Interviewer: The target is a SnoaL-like domain-containing protein from Burkholderia, and the chain shown may be one domain of it. The binder is an 89-residue minibinder.
Target sequence: MDREQRDEASRRWIQAAAQTPEAQALIALGWQVVSPYGYSHASGWTIERCKIDGEWRTLLWKGLHIYDRFPDPEAAATHHADLTLDRS
Starting binder: NKEIEKYIQGLQMVLPGIANPFGFGEASKILEKILKKILKKTKNKEIKKTAKEIIKIAKKIEKDPKKKEELIPELLYKIRILMMLLDEQ

Folding the sequences together gives this model.
């Protein structure tokens, strides 16, 4: 597989990750799918499904630092939206 | 501080490749080079511990590629923890 084929396969893989109900809910809230594990927002915040000590966790990151953990990415994105509204 | 920012930027640049099955091999090589430089220069015990844990996970994946999907979520988490620790320097 050459570089161009690998890049196209990667794009298709990301597109497939974006088709899940979870990913669609995040996109509707303004998030971009960056991998099957993670989402980014224009604000510089990210959401990532992580494995910590053998257990799945969803983390909300403010830049390089952990803000809090959540049951799933939609909960994290909803909380982020609430924080943005409260501050304005 | 500029050197630490370089390490953080390098780690951020490899994250998409680590998560991507089609890019992991190249990304993991770059990751290991960055981690070795950090290990040579840091005196922070937690940064050393985290960098060593990342190398250990990456080597597990190299030895048994079937474990890649199992180990990537932990690997990504520790890389991000390392970036957080570096930023606190």
């Amino acid at each position: 597989m050459d570089r161009e084929q690998r890049d196209e396969a990667s794009r298709r893989w990301i597109q497939a990750a974006a088709q899940t109900p979870e990913a669609q809910a995040l996109i509707a809230l303004g998030w971009q799918v960056v991998s099957p594990y993670g989402y980014s927002h224009a604000s510089g915040w990210t959401i990532e499904r992580c494995k910590i000590d053998g257990e799945w966790r969803t983390l909300l990151w403010k830049g390089l630092h952990i803000y809090d953990r959540f049951p799933d990415p939609e909960a994290a994105a909803t909380h982020h939206a609430d924080l943005t509204l409260d501050r304005s | 501080n500029k050197e630490i920012e370089k390490y953080i930027q390098g780690l951020q640049m490899v994250l998409p490749g680590i998560a991507n099955p089609f890019g992991f091999g190249e990304a993991s090589k770059i990751l290991e080079k960055i981690l070795k430089k950090i290990l040579k220069k840091t005196k922070n015990k937690e940064i050393k511990k985290t960098a060593k844990e990342i190398i250990k996970i990456a080597k597990k994946i190299e030895k048994d590629p079937k474990k890649k999907e199992e180990l990537i979520p932990e690997l990504l988490y520790k890389i991000r923890i390392l970036m957080m620790l570096l930023d606190e320097q």
What does the site look like?

Designer: It has three parts. One is a helical patch with Arg6, Asp7, Ala9, Ser10 and Trp13, next to Met1. The second is a strand surface that mixes greasy residues (Cys50, Ile52, Leu59, Trp61) with polar or charged ones (Thr46, Glu48, Lys51). The third is an edge formed by Leu64, His65 and Ile66. Tyr37 and Trp56 add aromatic surface. The structures and outcomes we discuss are all computed, not measured, so experiments could disagree.

Interviewer: Start with N20L/R80K. True or false: this variant is predicted to bind the target less tightly than the parent does.

Designer: In the parent, Asn20 sits in a binder loop, hydrogen-bonding to Ser10 and packing on Trp13. Arg80, on helix 4, hydrogen-bonds to Thr46, forms a salt bridge with Glu48 and lies against Trp61. The answer is true: predicted binding is weaker, and the parent stays. Leu20 contacts Ile14 and Ser35 instead, while Lys80 keeps all of Arg80's partners. Leucine's inability to hydrogen-bond to Ser10 may be the reason, but the two substitutions aren't separated here.

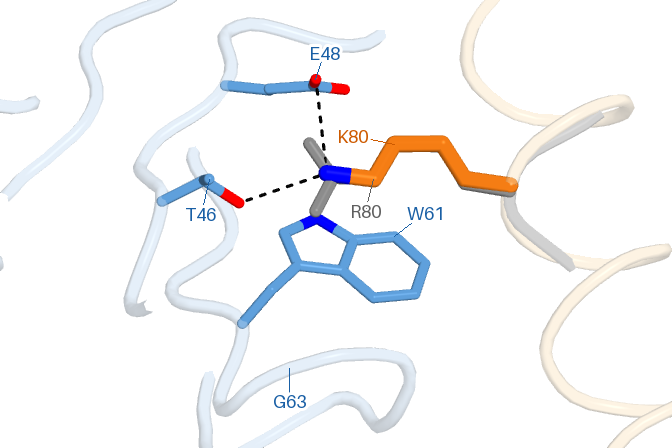
R80K beside target residues Thr46, Glu48, Trp61 and Gly63, with the old side chain gray, the new one orange and the target blue. Here and below, any dashes link polar atoms that lie close in one sampled model; a bond that most other predictions lack is treated as absent in the text.

Interviewer: Next, F22Y/K68L. Would you expect it to destabilise the complex?

Designer: Phe22, in the same loop, packs on Met1, Ala9 and Trp13. Lys68, on helix 4, has no steady contact with the target. No, the complex is likely stabilised, and this variant becomes the parent. Tyr22 keeps Ala9 and Trp13, leaves Met1, and adds Arg6 and Ser10. Leu68 still has no steady contact, and Pro73 gains a backbone-to-backbone hydrogen bond with Lys51. Tyrosine's hydroxyl may suit the more polar surroundings, though the pair shares the credit.

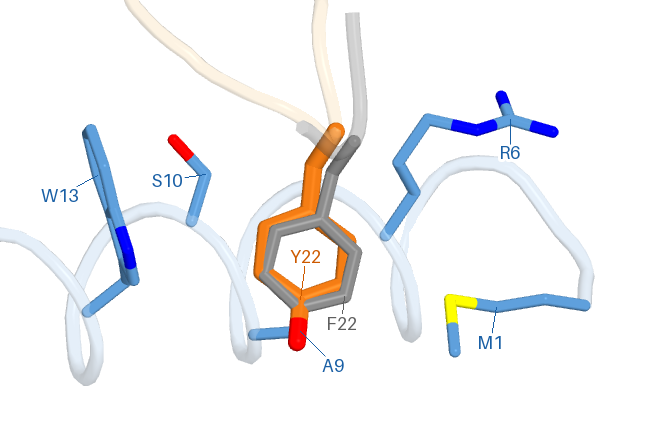
F22Y beside target residues Met1, Arg6, Ala9, Ser10 and Trp13.

Interviewer: Then E74Y/L76F, both on helix 4. Is this variant predicted to bind more tightly than the parent?

Designer: Glu74 only grazes Lys51, and Leu76 packs on Tyr37. No; predicted binding is far weaker, so the parent stays. Tyr74 now packs on Lys51 and Gly54. Phe76 trades Tyr37 for Glu48, which Arg80 also packs against. A greasy ring beside a charged glutamate is a plausible problem, but this pair can't say which substitution does the harm.

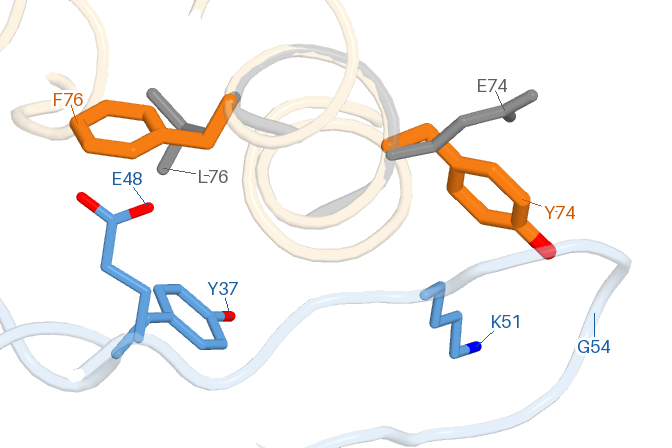
E74Y and L76F beside target residues Tyr37, Glu48, Lys51 and Gly54.

Interviewer: Now M84Q alone. True or false: it is predicted to bind less tightly than the parent.

Designer: Met84, near the end of helix 4, packs on His65. False; predicted binding is roughly equal, and the parent stays. Gln84 still packs on His65, and its side chain adds a hydrogen bond to the backbone of Ile66. That polar gain may simply offset the loss of methionine's greasy surface.

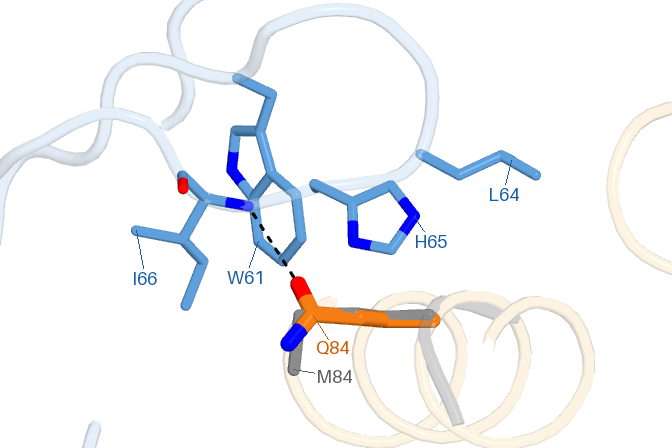
M84Q beside target residues Trp61, Leu64, His65 and Ile66.

Interviewer: What about R80H/D87L? Would you expect that to destabilise the complex?

Designer: Arg80 still has its Thr46, Glu48 and Trp61 contacts. Asp87, further along helix 4, packs on Leu64 and hydrogen-bonds to His65. Yes, the complex is likely destabilised, and by a large margin, so the parent stays. The model doesn't settle on a trustworthy arrangement, so there are no new contacts to describe. Both substitutions weaken or remove charge, which may matter beside Glu48 and His65, but their shares are unknown.

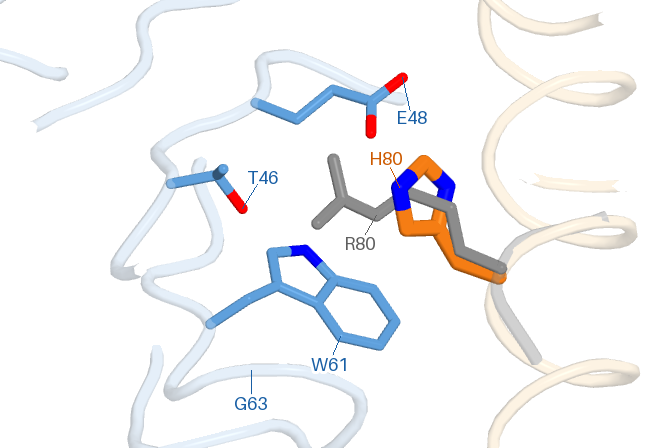
R80H laid onto the earlier design's pose, beside target residues Thr46, Glu48, Trp61 and Gly63.

Interviewer: Consider Q12G/P21E. With respect to the target, is it predicted to bind more tightly than the parent?

Designer: Gln12, on helix 1, brushes Leu64, and Pro21, in the loop, packs on Trp13. No; predicted binding is much weaker, and the parent is kept. Again the model gives no reliable placement, so the new contacts can't be read. A charged glutamate is a poor match for Trp13's greasy surface, which may contribute, but Q12G came along with it.

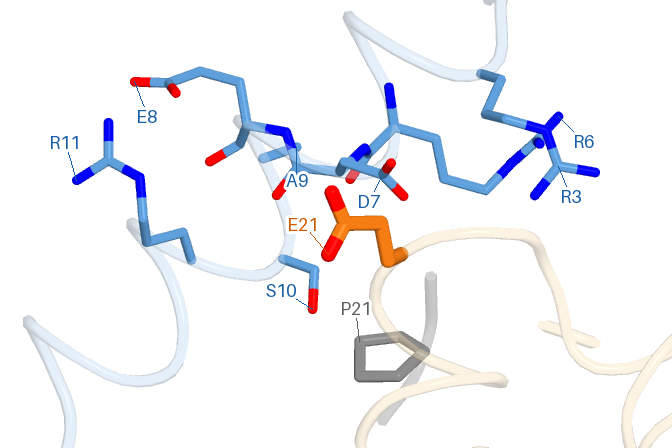
P21E laid onto the earlier design's pose, beside target residues Arg3, Arg6, Asp7, Glu8, Ala9, Ser10 and Arg11.

Interviewer: L76F comes back by itself. True or false: this variant is predicted to bind less tightly than the parent.

Designer: Leu76 packs on Tyr37, as before. True; it is predicted to bind far less tightly, and the parent stays. Phe76 again moves from Tyr37 to Glu48. Arg80 picks up packing on Glu48 and a side-chain hydrogen bond to the backbone of Gly63, while Tyr22 loses Arg6. So this substitution is enough to cause a large predicted loss without E74Y. The likely reason is that the ring is too bulky here.

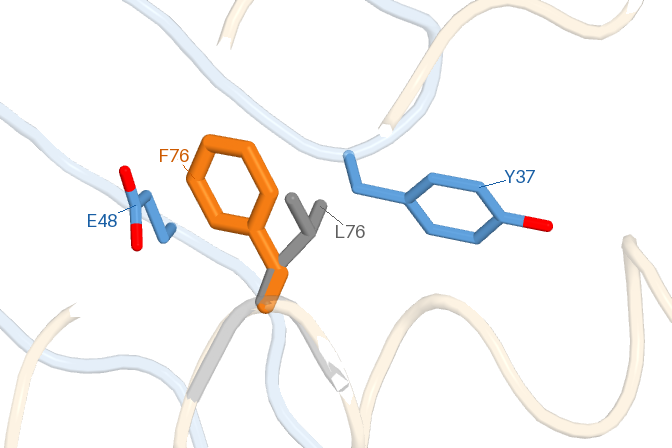
L76F beside target residues Tyr37 and Glu48.

Interviewer: And I81F/D87F? Would you expect it to destabilise the complex?

Designer: Ile81, on helix 4, lightly touches Trp61 and Ile66. Asp87 packs on Leu64 and hydrogen-bonds to His65. Yes, the complex is likely destabilised, so the parent carries on. Phe81 only grazes Trp61. Phe87 packs on Leu64 and His65 but has no hydrogen bond to offer, and Met84 loses His65. Glu26 gains a salt bridge with Arg6, which evidently doesn't compensate. The lost hydrogen bond is a reasonable suspect, not a proven one.

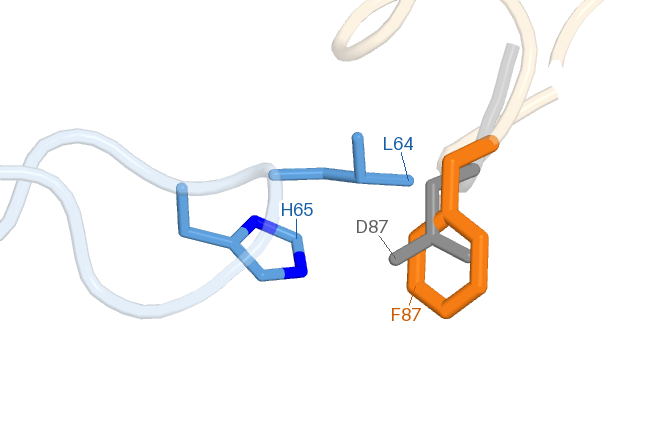
D87F beside target residues Leu64 and His65.

Interviewer: Take A19F/Y77F. Is it predicted to bind more tightly than the parent?

Designer: Ala19, in the loop, just touches Trp13, Ser35 and Tyr37. Tyr77, on helix 4, packs on Cys50, Ile52, Leu59 and Trp61. No; predicted binding is far weaker, and the parent stays. Phe19 packs on Trp13, Val34 and Ser35, but Tyr22 loses Ser10 and Trp13. Phe77 loses Trp61, and Pro73's backbone hydrogen bond with Lys51 disappears. Phe19's bulk may push the loop out of place, though the missing hydroxyl at 77 could matter too.

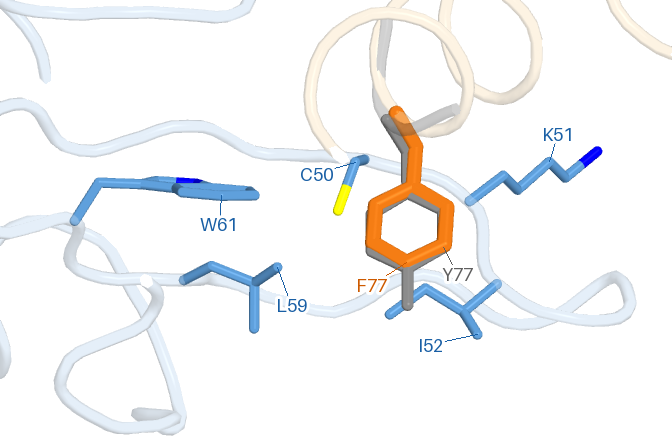
Y77F beside target residues Cys50, Lys51, Ile52, Leu59 and Trp61.

Interviewer: Next is G23Y/M84Q. True or false: it is predicted to bind less tightly than the parent.

Designer: Gly23, in the loop, has no steady contact, and Met84 packs on His65. False; it is predicted to bind more tightly, and it becomes the parent. Tyr23 packs on Arg6 and Ser10 and hydrogen-bonds to Asp7. Gln84 keeps His65 and hydrogen-bonds to Ile66's backbone. Elsewhere, Gln12 packs on Leu64, Glu26 forms a salt bridge with Arg6, and Ile81 packs on Trp61. M84Q alone came out level, so the gain probably depends on Tyr23, which brings both a ring and a hydroxyl.

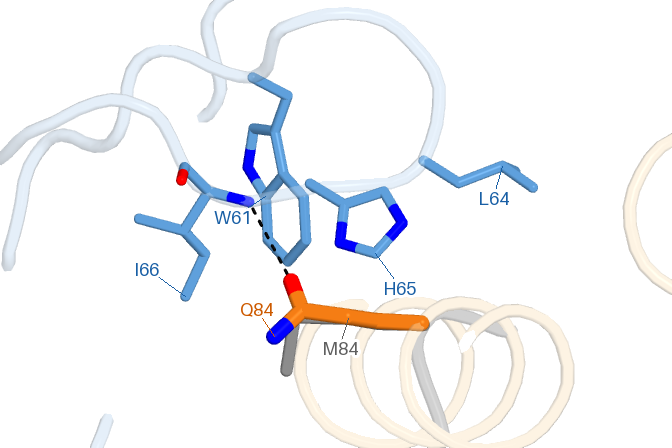
M84Q beside target residues Trp61, Leu64, His65 and Ile66.

Interviewer: Now E26K/Q84F. Would you expect this one to destabilise the complex?

Designer: Glu26, on helix 2, holds that salt bridge with Arg6, and Gln84 has the His65 and Ile66 contacts. Yes, the complex is likely strongly destabilised, and the parent stays. Lys26 puts a positive charge close to Arg6, also positive. Phe84 keeps His65 but not the hydrogen bond, Ile81 loses Trp61, and Glu88 loses His65. Charge repulsion at 26 is the simplest explanation, though Q84F may share the blame.

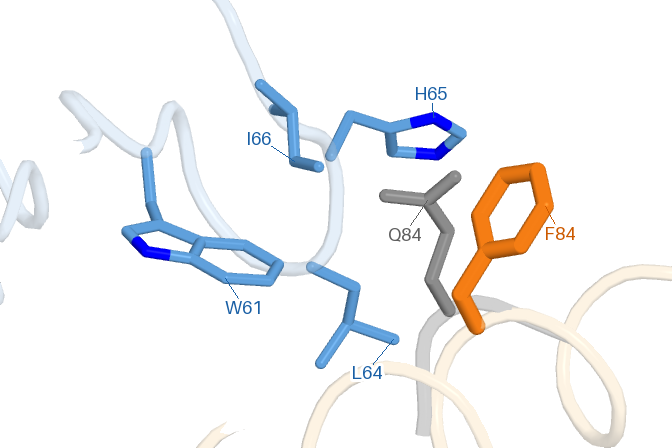
Q84F beside target residues Trp61, Leu64, His65 and Ile66.

Interviewer: Y77W stands alone. Is it predicted to bind more tightly than the parent?

Designer: In this parent, Tyr77 packs on Cys50, Ile52 and Leu59. No; predicted binding is far weaker, so the parent is unchanged. Trp77 keeps those three and adds Trp61 and Ile66, and Arg80 gains packing on Glu48. However, Ile81 loses Trp61 and Pro73 loses its backbone hydrogen bond with Lys51. The larger side chain probably crowds its neighbours, so more contact at one position doesn't mean a better interface.

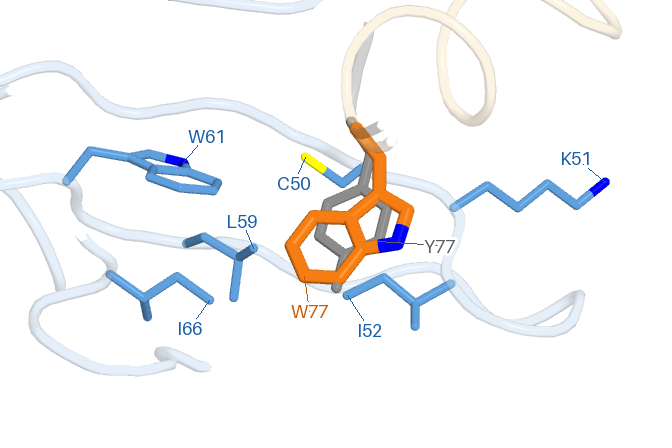
Y77W beside target residues Cys50, Lys51, Ile52, Leu59, Trp61 and Ile66.

Interviewer: Back to the loop with A19P. True or false: this variant is predicted to bind less tightly than the parent.

Designer: Ala19 makes only light contact with Trp13, Ser35 and Tyr37. False; it is predicted to bind more tightly, and it becomes the parent. Pro19 packs firmly on Ser35 and Tyr37. Proline offers a little more nonpolar surface than alanine without the bulk of phenylalanine, which may be why it suits this spot.

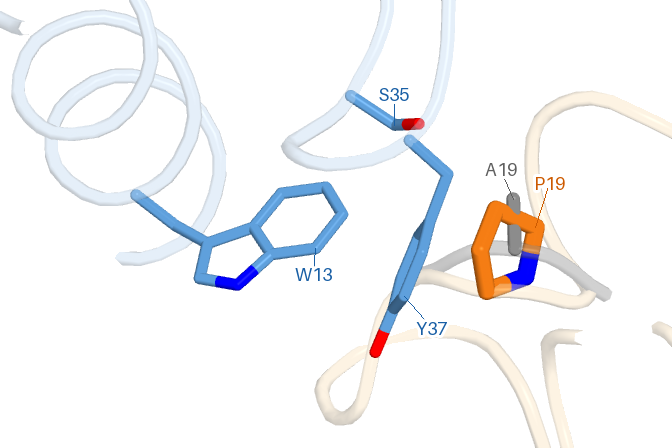
A19P beside target residues Trp13, Ser35 and Tyr37.

Interviewer: Consider I72W, on helix 4. Would you expect it to destabilise the complex?

Designer: Ile72 packs on Tyr37. Yes, the complex is likely destabilised, and severely, so the parent stays. Trp72 keeps Tyr37 and adds Trp56, and Tyr23 packs on Asp7. Against that, Pro73 and Leu76 both lose Tyr37, and Pro19 loses Ser35. Tryptophan is probably too large here and displaces neighbours that were already well placed.

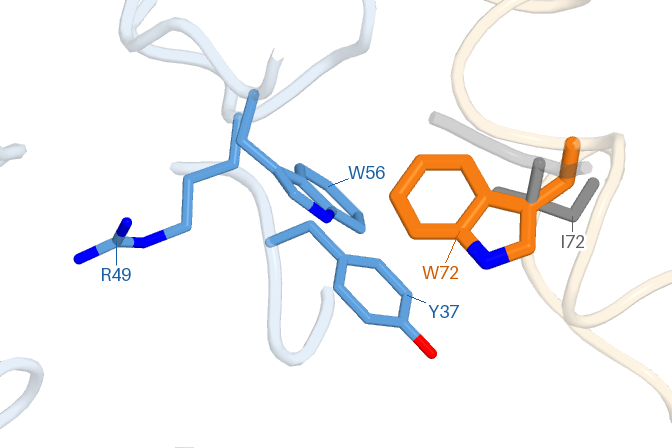
I72W beside target residues Tyr37, Arg49 and Trp56.

Interviewer: Y22F/Q84M puts two earlier side chains back. Is it predicted to bind more tightly than the parent?

Designer: Tyr22 packs on Met1, Ala9, Ser10 and Trp13, while Gln84 packs on His65 and hydrogen-bonds to Ile66's backbone. No, predicted binding is essentially unchanged, and the parent stays. Phe22 keeps everything but Met1. Met84 keeps His65 without the hydrogen bond, and Ile81 loses Trp61. Either aromatic ring seems to serve at 22, so tyrosine's advantage there is uncertain.

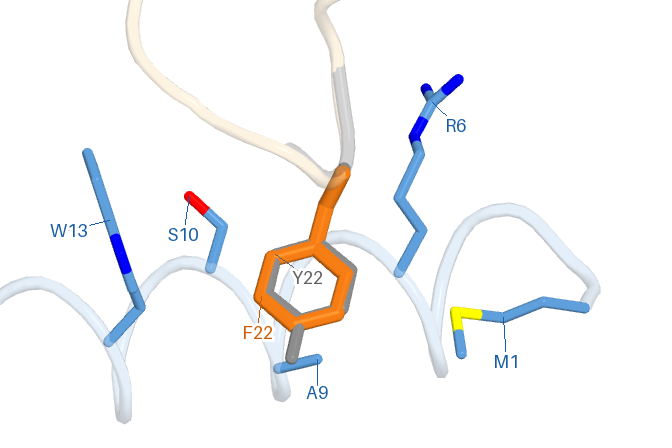
Y22F beside target residues Met1, Arg6, Ala9, Ser10 and Trp13.

Interviewer: Q12M, on helix 1. True or false: it is predicted to bind less tightly than the parent.

Designer: Gln12 packs on Leu64 in this parent. False; predicted binding is roughly equal, and the parent stays. Met12 only skims Leu64. That contact probably contributes little, since loosening it has no clear predicted cost.

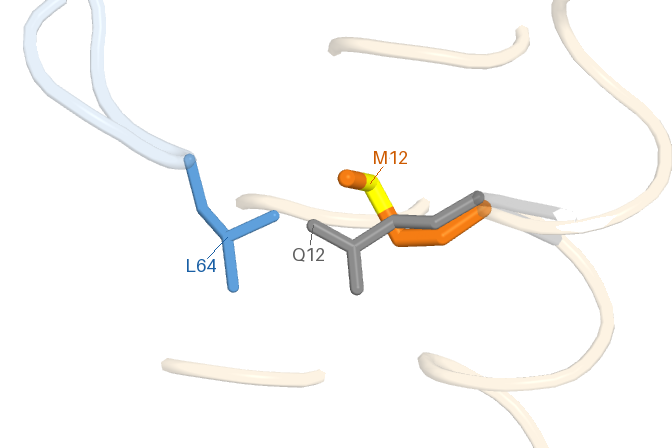
Q12M beside target residue Leu64.

Interviewer: And Y23M/P73N? Would you expect it to destabilise the complex?

Designer: Tyr23 packs on Arg6 and Ser10 and hydrogen-bonds to Asp7. Pro73, on helix 4, packs on Tyr37, Cys50, Lys51 and Trp56, with its backbone hydrogen-bonded to Lys51's. Yes, the complex is likely destabilised by a wide margin, and the parent stays. Met23 keeps only Arg6. Asn73 keeps the packing and gains a side-chain hydrogen bond to Arg49's backbone, but the backbone link to Lys51 goes, and Leu76 loses Tyr37. Methionine can't replace tyrosine's hydrogen bond to Asp7, a likely part of the loss, though the two shares remain open.

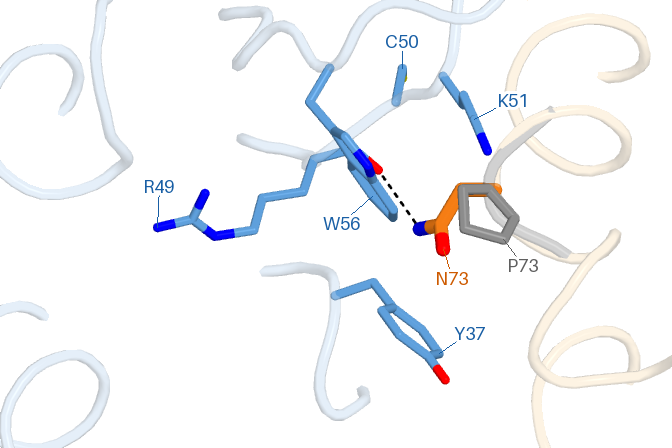
P73N beside target residues Tyr37, Arg49, Cys50, Lys51 and Trp56.

Interviewer: What of L76V? Is it predicted to bind more tightly than the parent?

Designer: Leu76 packs on Tyr37 and Glu48 here. No, predicted binding is essentially unchanged, and the parent stays. Val76 keeps Glu48 but drops Tyr37, while Tyr77 gains Trp61. Phe76 also left Tyr37, yet fared far worse, so losing that contact can't be the whole story. Side-chain size is the likelier issue.

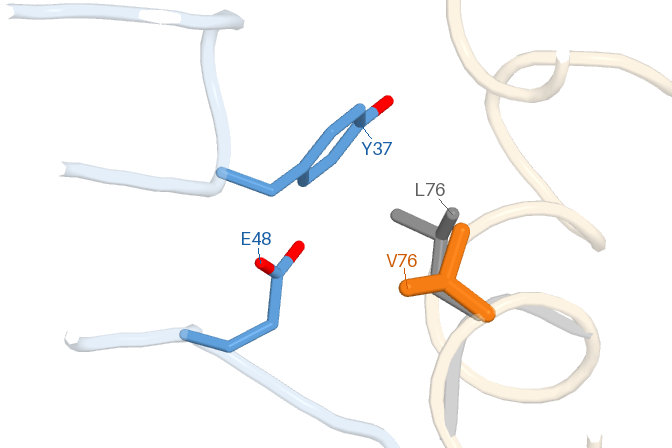
L76V beside target residues Tyr37 and Glu48.

Interviewer: So which design is the overall best?

Designer: It is the A19P variant, which also carries F22Y, G23Y, K68L and M84Q. It is predicted to bind far more tightly than the starting design.
Best design: NKEIEKYIQGLQMVLPGIPNPYYFGEASKILEKILKKILKKTKNKEIKKTAKEIIKIAKKIEKDPKKLEELIPELLYKIRILMQLLDEQ

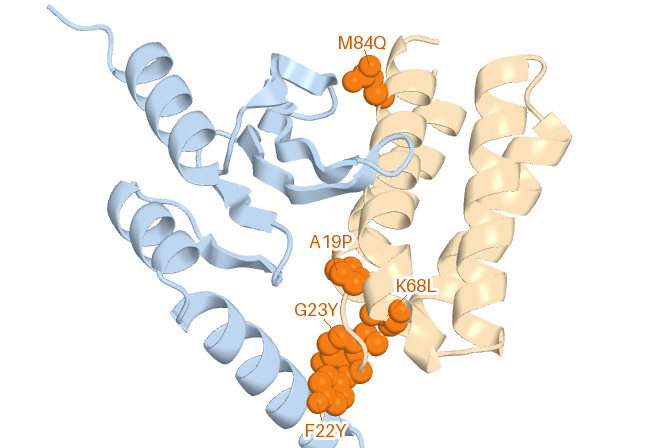
The whole complex, with the target pale blue, the binder pale orange and the side chains that differ from the start shown as orange spheres.

Interviewer: What does this target want from a binder?

Designer: On the helical patch, the predictions favor a loop with an aromatic ring at 22, on Ala9, Ser10 and Trp13, and tyrosine at 23 to reach Arg6, Ser10 and Asp7. Compact proline suits 19. Asn20 and Pro21 look worth keeping, though their replacements were only tried in pairs. Glutamate at 26 pairs with Arg6, so a positive charge there is best avoided.

On helix 4, the predictions favor tyrosine at 77 against Cys50, Ile52 and Leu59; tryptophan fails alone, and phenylalanine fails in a pair. Keep 72 and 76 aliphatic and modest in size: isoleucine at 72, leucine or valine at 76. Arginine at 80, facing Thr46, Glu48 and Trp61, proline at 73 and aspartate at 87, by His65, also look valuable, with the same doubt about paired changes. Positions 12 and 84 are more forgiving, since glutamine and methionine come out about level at both.

Above all, avoid judging a substitution by its own new contacts. Several large aromatics gain some here while their neighbours lose others, and the predicted binding falls.